Client: The target is a transporter-associated domain-containing protein from Vibrio, possibly just one domain of it.

Target sequence: MRVDIAGRLLGDFFLEAKVAIADIGLYYGLDISDYPENMTLEMLVYQQVGDQPEQGDSFYWQGLTWVVARVRDWRVQLVGLKLPMN

Starting nanobody: EVQLLESGGGLVQPGGSLRLSCAASGFPISYHPLSWVRQAPGKGPEWVSGIWGSKSAAYYADSVKGRFTISRDNSKNTLYLQMNSLRAEDTAVYYCARFRSDSLWSPTIYRGQGTLVTVSS

Computed backbone of the complex, before any changes:
């Protein structure tokens, strides 16, 4: 899967929505201790932007900007991350 | 194929220094988020430091802030962790790692086999 210029507008890097936020916290240094152990990024998106997110919806969480990058079959599949200092 | 190879670990006395290296191949390290993660014997993994963004912004766990410095050399495609003022609690296997951000079908973590750092008085 290639990332083109339109994809870069939706994030600096992309994560599949099924990734556990505990793993994201481990590798990006985020404190997720107040969240359920098995919570996925998909579940976080629904909490932050509601149950019908659209491509381009964004939210600010843990000091970072997260962007819904792909929705298919009513499910968030891909989330873009905008890193600070960009 | 993406590969990461850690080196530079060893036995050092408290207060000593080591520099870890992470040789990367299969991708340019200049724009990918990269992290150092460590795992002490019998404990879970712990994030140590990360470097990301086009300006190489560096981030550190509170436990290492002021003692460790992350950096990268794009010409050698190598990530570094300079560890100073080492303490017994820094003893761990150290891994460099990144998320597989270019795959929509299989979210994996790329990391090497690790390099052991032992801090012993």
């Amino acid at each position: 899967m290639r990332v083109d210029i339109a994809g870069r507008l939706l994030g600096d890097f992309f994560l599949e929505a099924k990734v556990a936020i505990a793993d994201i916290g481990l590798y990006y240094g985020l404190d997720i201790s107040d969240y359920p152990e098995n919570m996925t990024l998909e579940m976080l998106v629904y909490q932050q932007v509601g149950d019908q997110p659209e491509q381009g919806d964004s939210f600010y969480w843990q000091g970072l900007t997260w962007v819904v990058a792909r929705v298919r079959d009513w499910r968030v599949q891909l989330v873009g991350l905008k890193l600070p200092m960009n | 194929e993406v590969q990461l190879l850690e080196s530079g670990g060893g036995l050092v006395q408290p207060g000593g220094s080591l520099r870890l290296s992470c040789a990367a191949s299969g991708f340019p390290i200049s724009y990918h988020p990269l992290s150092w993660v460590r795992q002490a014997p019998g404990k879970g993994p712990e994030w140590v430091s990360g470097i990301w963004g086009s300006k190489s912004a560096a981030y550190y766990a509170d436990s290492v802030k002021g003692r460790f410095t992350i950096s990268r050399d794009n010409s050698k495609n190598t990530l570094y962790l300079q560890m100073n003022s080492l303490r017994a609690e820094d003893t761990a296997v150290y891994y460099c790692a990144r998320f597989r951000s270019d795959s929509l079908w299989s979210p994996t973590i790329y990391r090497g086999q690790g390099t052991l750092v032992t801090v012993s008085s």

Consultant: All the structures and binding effects discussed here come from computation rather than measurement.

Client: What does G53L/P107N do in the first round, numbering each chain sequentially?

Consultant: Predicted affinity increases greatly, and this becomes the parent sequence. The starting nanobody has no reliable placement on the target, whereas this variant does. Leu53, in the binder's CDR2 loop, rests against target Asp12 and Leu83, while Asn107 in CDR3 makes no lasting contact. Leucine adds contact surface and removing a proline may free the loop, but the changes come together, so neither can take the credit alone.

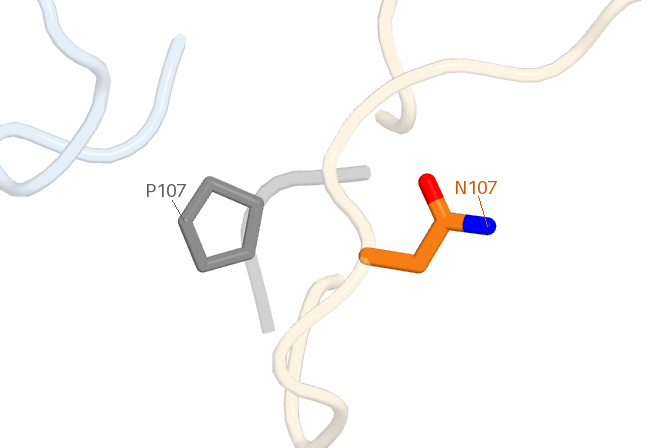
P107N, with the old binder laid onto the new pose and no target residue near enough to draw; close-ups show old side chains in gray, new ones in orange and target residues in blue. These views use one predicted model apiece and draw its polar contacts as dashes; the text follows the consensus of the predictions, so the two can differ.

Client: What about D102T on that parent sequence?

Consultant: It is predicted to weaken binding sharply. Asp102 in CDR3 only grazes target Glu16, yet with threonine the binder has no dependable pose. So faint a contact doesn't explain a loss this large, though aspartate may help shape the loop.

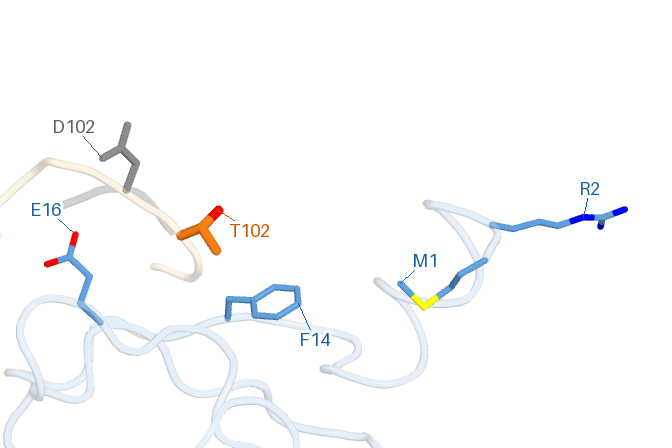
D102T, shown with target Met1, Arg2, Phe14 and Glu16.

Client: How does F99Y fare?

Consultant: It comes out far behind in the prediction. Phe99 in CDR3 sits among target Leu15, Val19, Asp23, Ile24, Tyr27 and Tyr28, a largely hydrophobic patch. With tyrosine, no convincing complex forms. The likely inference is that the added hydroxyl lacks room or a hydrogen-bonding partner, and burying an unpaired polar group is costly.

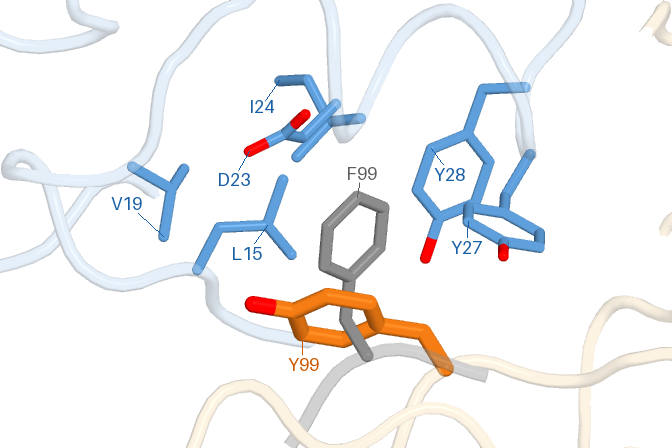
F99Y among target Leu15, Val19, Asp23, Ile24, Tyr27 and Tyr28.

Client: And P33M, in CDR1?

Consultant: Predicted affinity decreases steeply. The binder's Pro33 lies against target Phe13, and methionine leaves the binding geometry uncertain. Proline offers a compact surface to an aromatic ring while restraining its own backbone. A long, flexible side chain may give up both advantages.

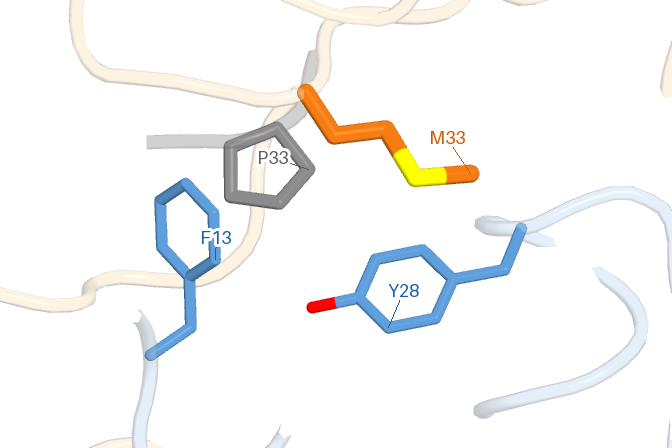
P33M beside target Phe13 and Tyr28.

Client: What happens with F99W?

Consultant: It is predicted to impair binding severely. The contacts of binder Phe99 with target Leu15, Ile24, Tyr27 and their neighbours give way to an unsettled pose. Tryptophan is aromatic too, but its double ring is probably too large or wrongly shaped for this space.

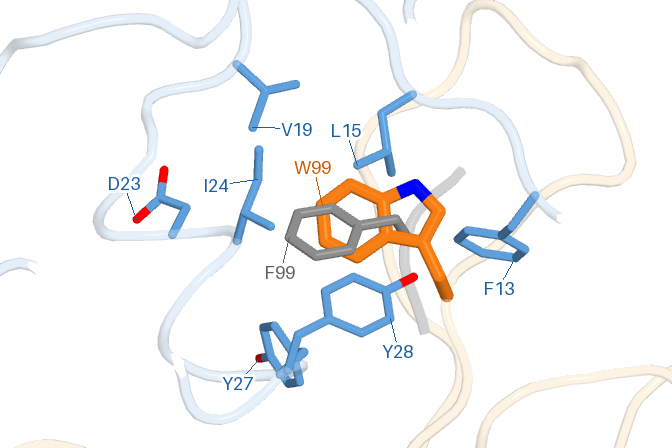
F99W with target Phe13, Leu15, Val19, Asp23, Ile24, Tyr27 and Tyr28.

Client: This round has two changes, W52L/S101N. What is the result?

Consultant: The pair falls far behind in the prediction. Trp52 in CDR2 spans target Phe13, Tyr28, Leu64, Leu81 and Leu83, while Ser101 in CDR3 just brushes target Phe14. The variant cannot be placed reliably. Losing the broad tryptophan ring is a plausible cause, but the asparagine could also be responsible, and this round cannot separate them.

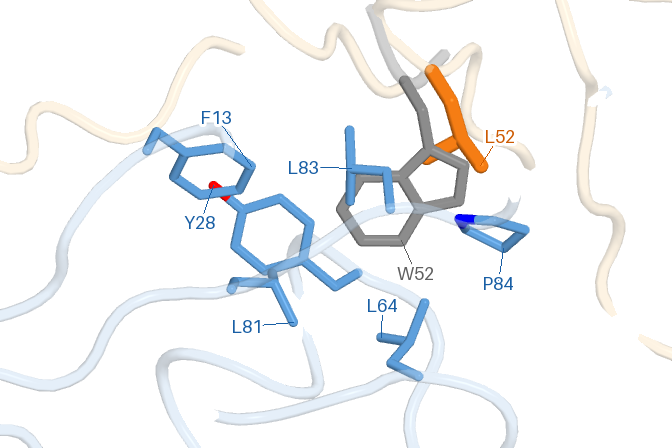
W52L with target Phe13, Tyr28, Leu64, Leu81, Leu83 and Pro84.

Client: How does L53F compare with the parent sequence?

Consultant: Predicted affinity decreases. Binder Leu53 touches target Asp12 and Leu83, whereas phenylalanine touches Phe13 and Leu83, and the binder shifts. Its Trp52 loses target Leu64, and its Tyr59 loses both packing against target Tyr28 and a hydrogen bond to that residue's backbone. Accommodating the larger ring seems to cost contacts elsewhere, so the parent sequence remains G53L/P107N.

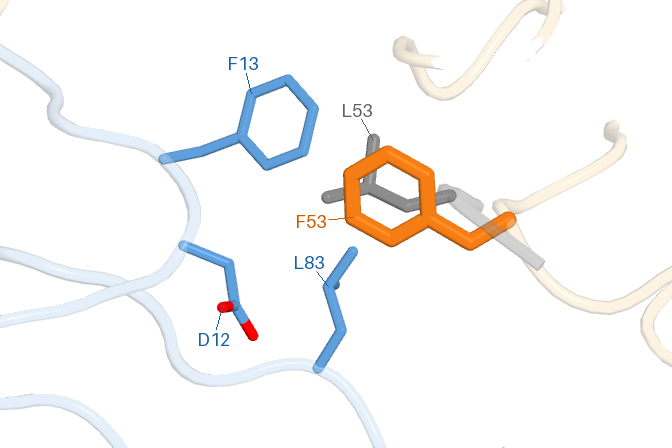
L53F near target Asp12, Phe13 and Leu83.

Client: What does R100G do?

Consultant: It is predicted to strengthen binding greatly, and it joins the parent sequence. Arg100 in CDR3 has no stable partner on the target, and glycine only skims target Phe13, Phe14 and Tyr28. The gains lie mostly with other binder residues: the Phe99 backbone hydrogen-bonds to target Tyr28, Ser101 forms a backbone-to-backbone hydrogen bond with target Phe14, and Leu53 reaches target Phe13. Binder Trp52 does lose target Leu81. Removing a bulky side chain, or gaining glycine's backbone freedom, presumably lets the loop settle closer.

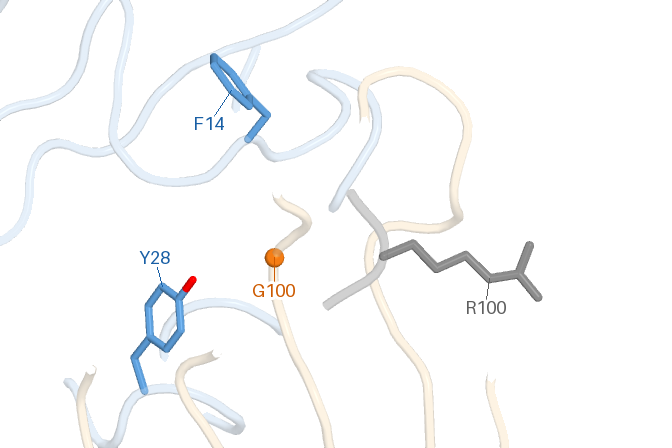
R100G with target Phe14 and Tyr28, the old binder laid onto the new pose.

Client: With that in place, what about W52I?

Consultant: The prediction puts it behind. Binder Trp52 leans on target Tyr28 and Leu83, but isoleucine hardly reaches Leu83. Binder Leu53 also loses that leucine, and binder Tyr59 loses its packing and hydrogen bond with target Tyr28. New contacts from binder Lys55 to target Met85 and Asn86 apparently don't make up for this.

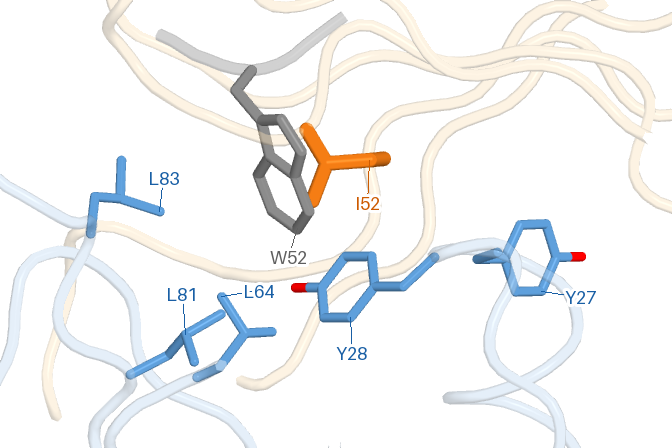
W52I with target Tyr27, Tyr28, Leu64, Leu81 and Leu83.

Client: How does S35Y turn out?

Consultant: There is a large decrease in predicted affinity. Ser35 in CDR1 hydrogen-bonds to the backbone of target Tyr27, and with tyrosine no trustworthy pose emerges. Tyrosine has a hydroxyl as well, but at the far end of a large ring, so it probably crowds the site and cannot make the same bond.

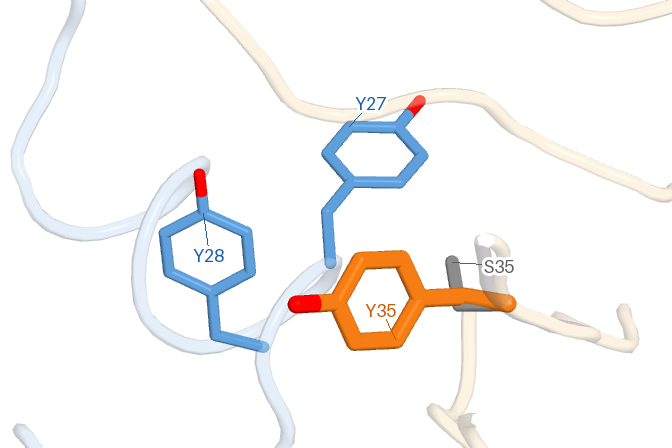
S35Y with target Tyr27 and Tyr28, the variant laid onto the earlier design's pose.

Client: And L104F?

Consultant: Predicted affinity is about the same, so the parent sequence keeps leucine. Either side chain at this CDR3 position lies against target Phe14 and Leu78. The site seems to accept both hydrophobic shapes, with no evident reward for the ring.

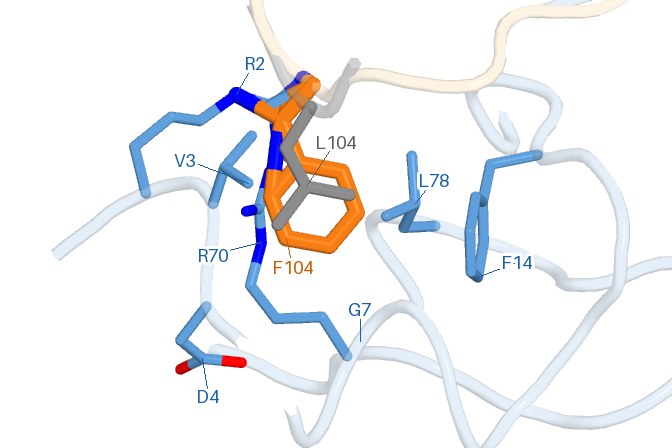
L104F with nearby target residues including Phe14, Arg70 and Leu78.

Client: What is the effect of S35I?

Consultant: Binding is predicted to weaken greatly. Isoleucine has no hydroxyl to replace the bond from binder Ser35 to the target's Tyr27 backbone, and the complex becomes poorly defined. Both the missing bond and the branched bulk could contribute.

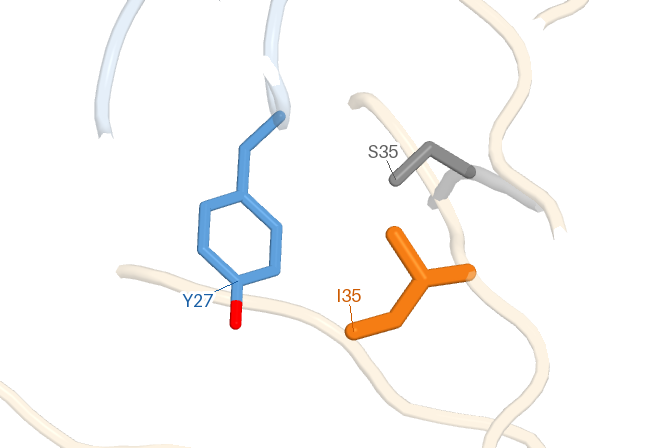
S35I next to target Tyr27.

Client: Where does F99N land?

Consultant: Far behind the parent sequence in the prediction. Binder Phe99 here contacts target Leu15, Asp23, Ile24, Tyr27 and Tyr28, and its backbone hydrogen-bonds to Tyr28. With asparagine there is no reliable arrangement. A small polar amide would presumably leave this hydrophobic patch poorly covered.

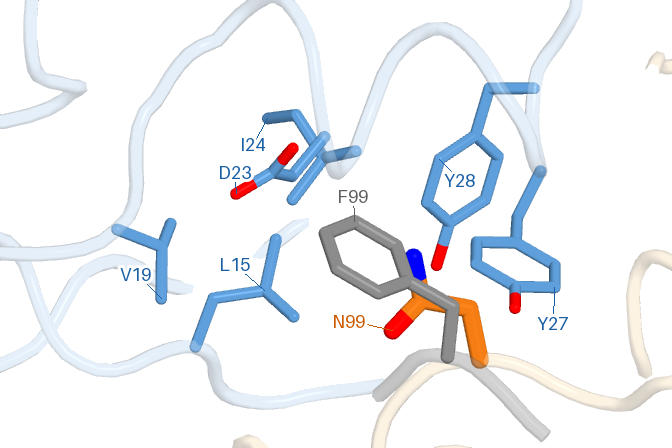
F99N among target Leu15, Val19, Asp23, Ile24, Tyr27 and Tyr28.

Client: What about S35E?

Consultant: It is predicted to impair binding heavily. The bond from binder Ser35 to target Tyr27 again gives way to an uncertain pose. Glutamate is polar, but it is longer, charged and normally unable to donate a hydrogen bond. Together with tyrosine and isoleucine, it suggests that this spot has room only for something small.

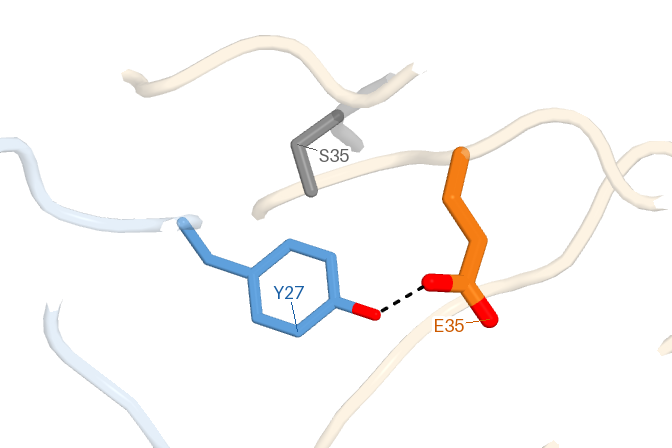
S35E next to target Tyr27.

Client: How does S103G do?

Consultant: It comes out roughly level in the prediction and isn't carried forward. Neither serine nor glycine at this CDR3 position keeps a contact with the target. Neighbouring binder Leu104 loses its packing against target Phe14, at no apparent overall cost.

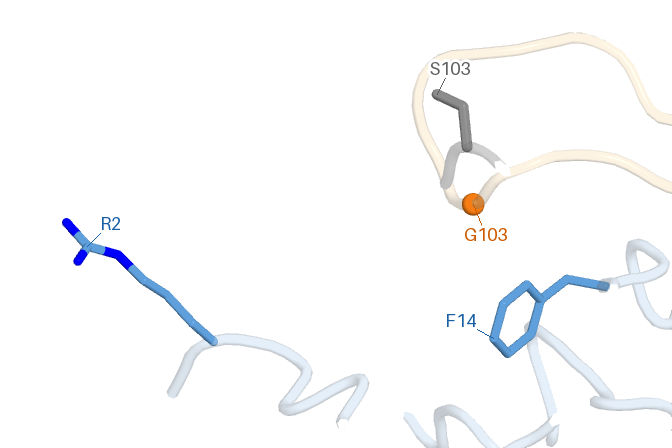
S103G with target Arg2 and Phe14.

Client: What does W52M give?

Consultant: Predicted binding is essentially unchanged, and tryptophan stays. Where binder Trp52 meets target Tyr28 and Leu83, methionine only grazes Leu83, and binder Leu53 loses target Phe13 and Leu83. Those losses don't explain an even result. Unlike isoleucine, however, methionine preserves the contacts between binder Tyr59 and target Tyr28, perhaps because an unbranched, flexible chain adapts more easily.

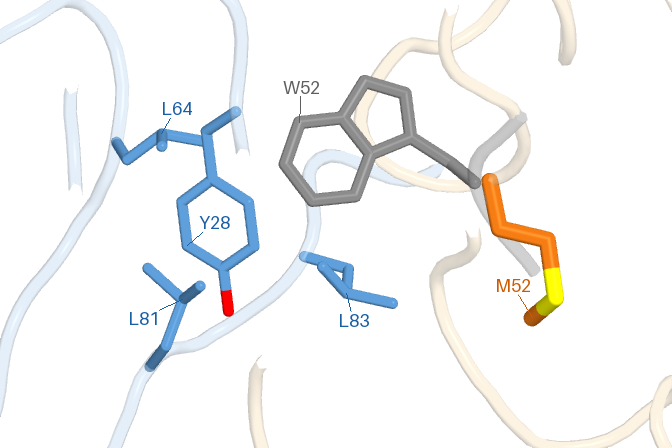
W52M with target Tyr28, Leu64, Leu81 and Leu83.

Client: And L53D?

Consultant: It is predicted to improve binding, and it enters the parent sequence. Binder Leu53 touches target Phe13 and Leu83. Aspartate keeps only Leu83, while binder Trp52 regains target Leu81. Since phenylalanine here disturbed its neighbours, this position may matter more for how it lets CDR2 sit than for the hydrophobic surface it supplies. No contact points to a role for the charge.

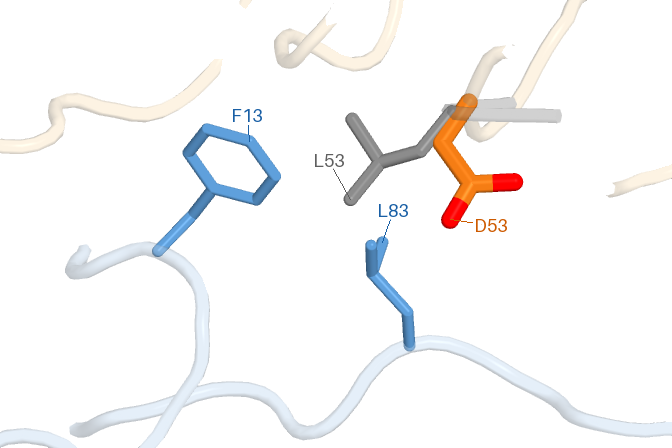
L53D beside target Phe13 and Leu83.

Client: What happens with I109V?

Consultant: Predicted affinity holds about steady, so isoleucine is retained. Both residues at this CDR3 position rest on target Tyr27, which suggests that isoleucine's extra carbon adds little.

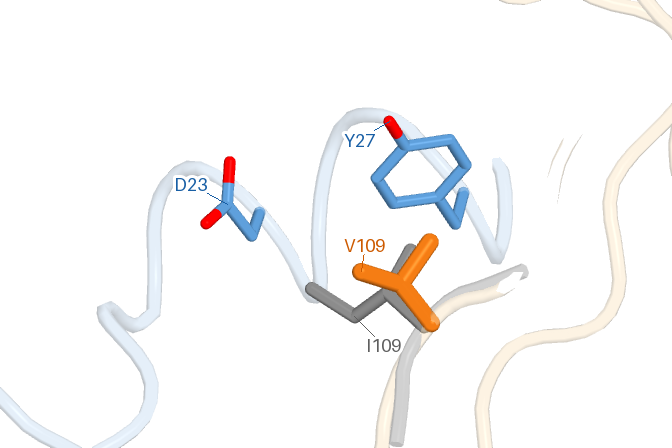
I109V with target Asp23 and Tyr27.

Client: Which design ranks best overall?

Consultant: The one carrying G53D/R100G/P107N relative to the start. It comes out far ahead of the starting nanobody in the prediction, with a confidently modelled interface.

Its sequence: EVQLLESGGGLVQPGGSLRLSCAASGFPISYHPLSWVRQAPGKGPEWVSGIWDSKSAAYYADSVKGRFTISRDNSKNTLYLQMNSLRAEDTAVYYCARFGSDSLWSNTIYRGQGTLVTVSS

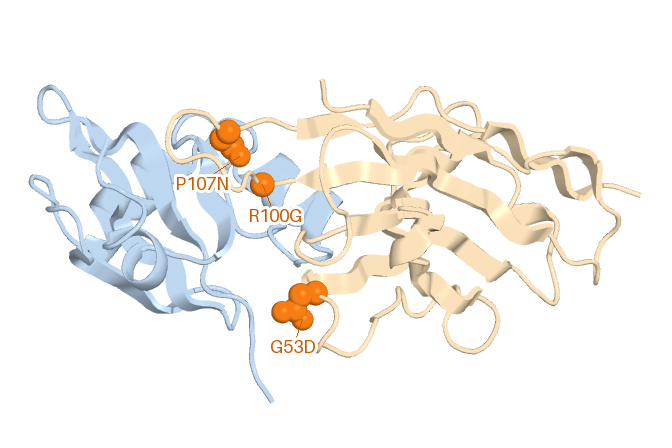
The whole final complex, with the target pale blue, the binder pale orange and the side chains that differ from the start as orange spheres.

Client: So what does this target want from a binder?

Consultant: The predictions favor a binder that surrounds the target's helical Leu26, Tyr27 and Tyr28. Binder Phe99 fits between those tyrosines and target Leu15, Val19, Asp23 and Ile24. Framework Val37, Pro45 and Trp47, with CDR3 Ala97 and Ile109, cover more of the helix, while binder Ser35 and Tyr59 hydrogen-bond to its backbone.

Around that centre, binder His32 and Pro33 meet target Phe13, and binder Trp52 covers target Tyr28, Leu64, Leu81 and Leu83. In CDR3, Ser101 pairs with the backbone of target Phe14, Leu104 lies on target Phe14 and Leu78, and both Trp105 and the Leu104 backbone engage target Arg70.

For the binder's side chains, the predictions favor phenylalanine at 99, a small hydrogen-bonding serine at 35, proline at 33, glycine at 100 and aspartate at 53 and 102. Asn107 belongs to the best design, though its own contribution is unknown. There is latitude for tryptophan or methionine at 52, leucine or phenylalanine at 104, and isoleucine or valine at 109. The predictions argue against a larger or more polar residue at 99, added bulk at 35, phenylalanine at 53 and isoleucine at 52. They also warn against assuming that a loop residue with little contact is unimportant, since changes at 100 and 102 both move predicted affinity a long way.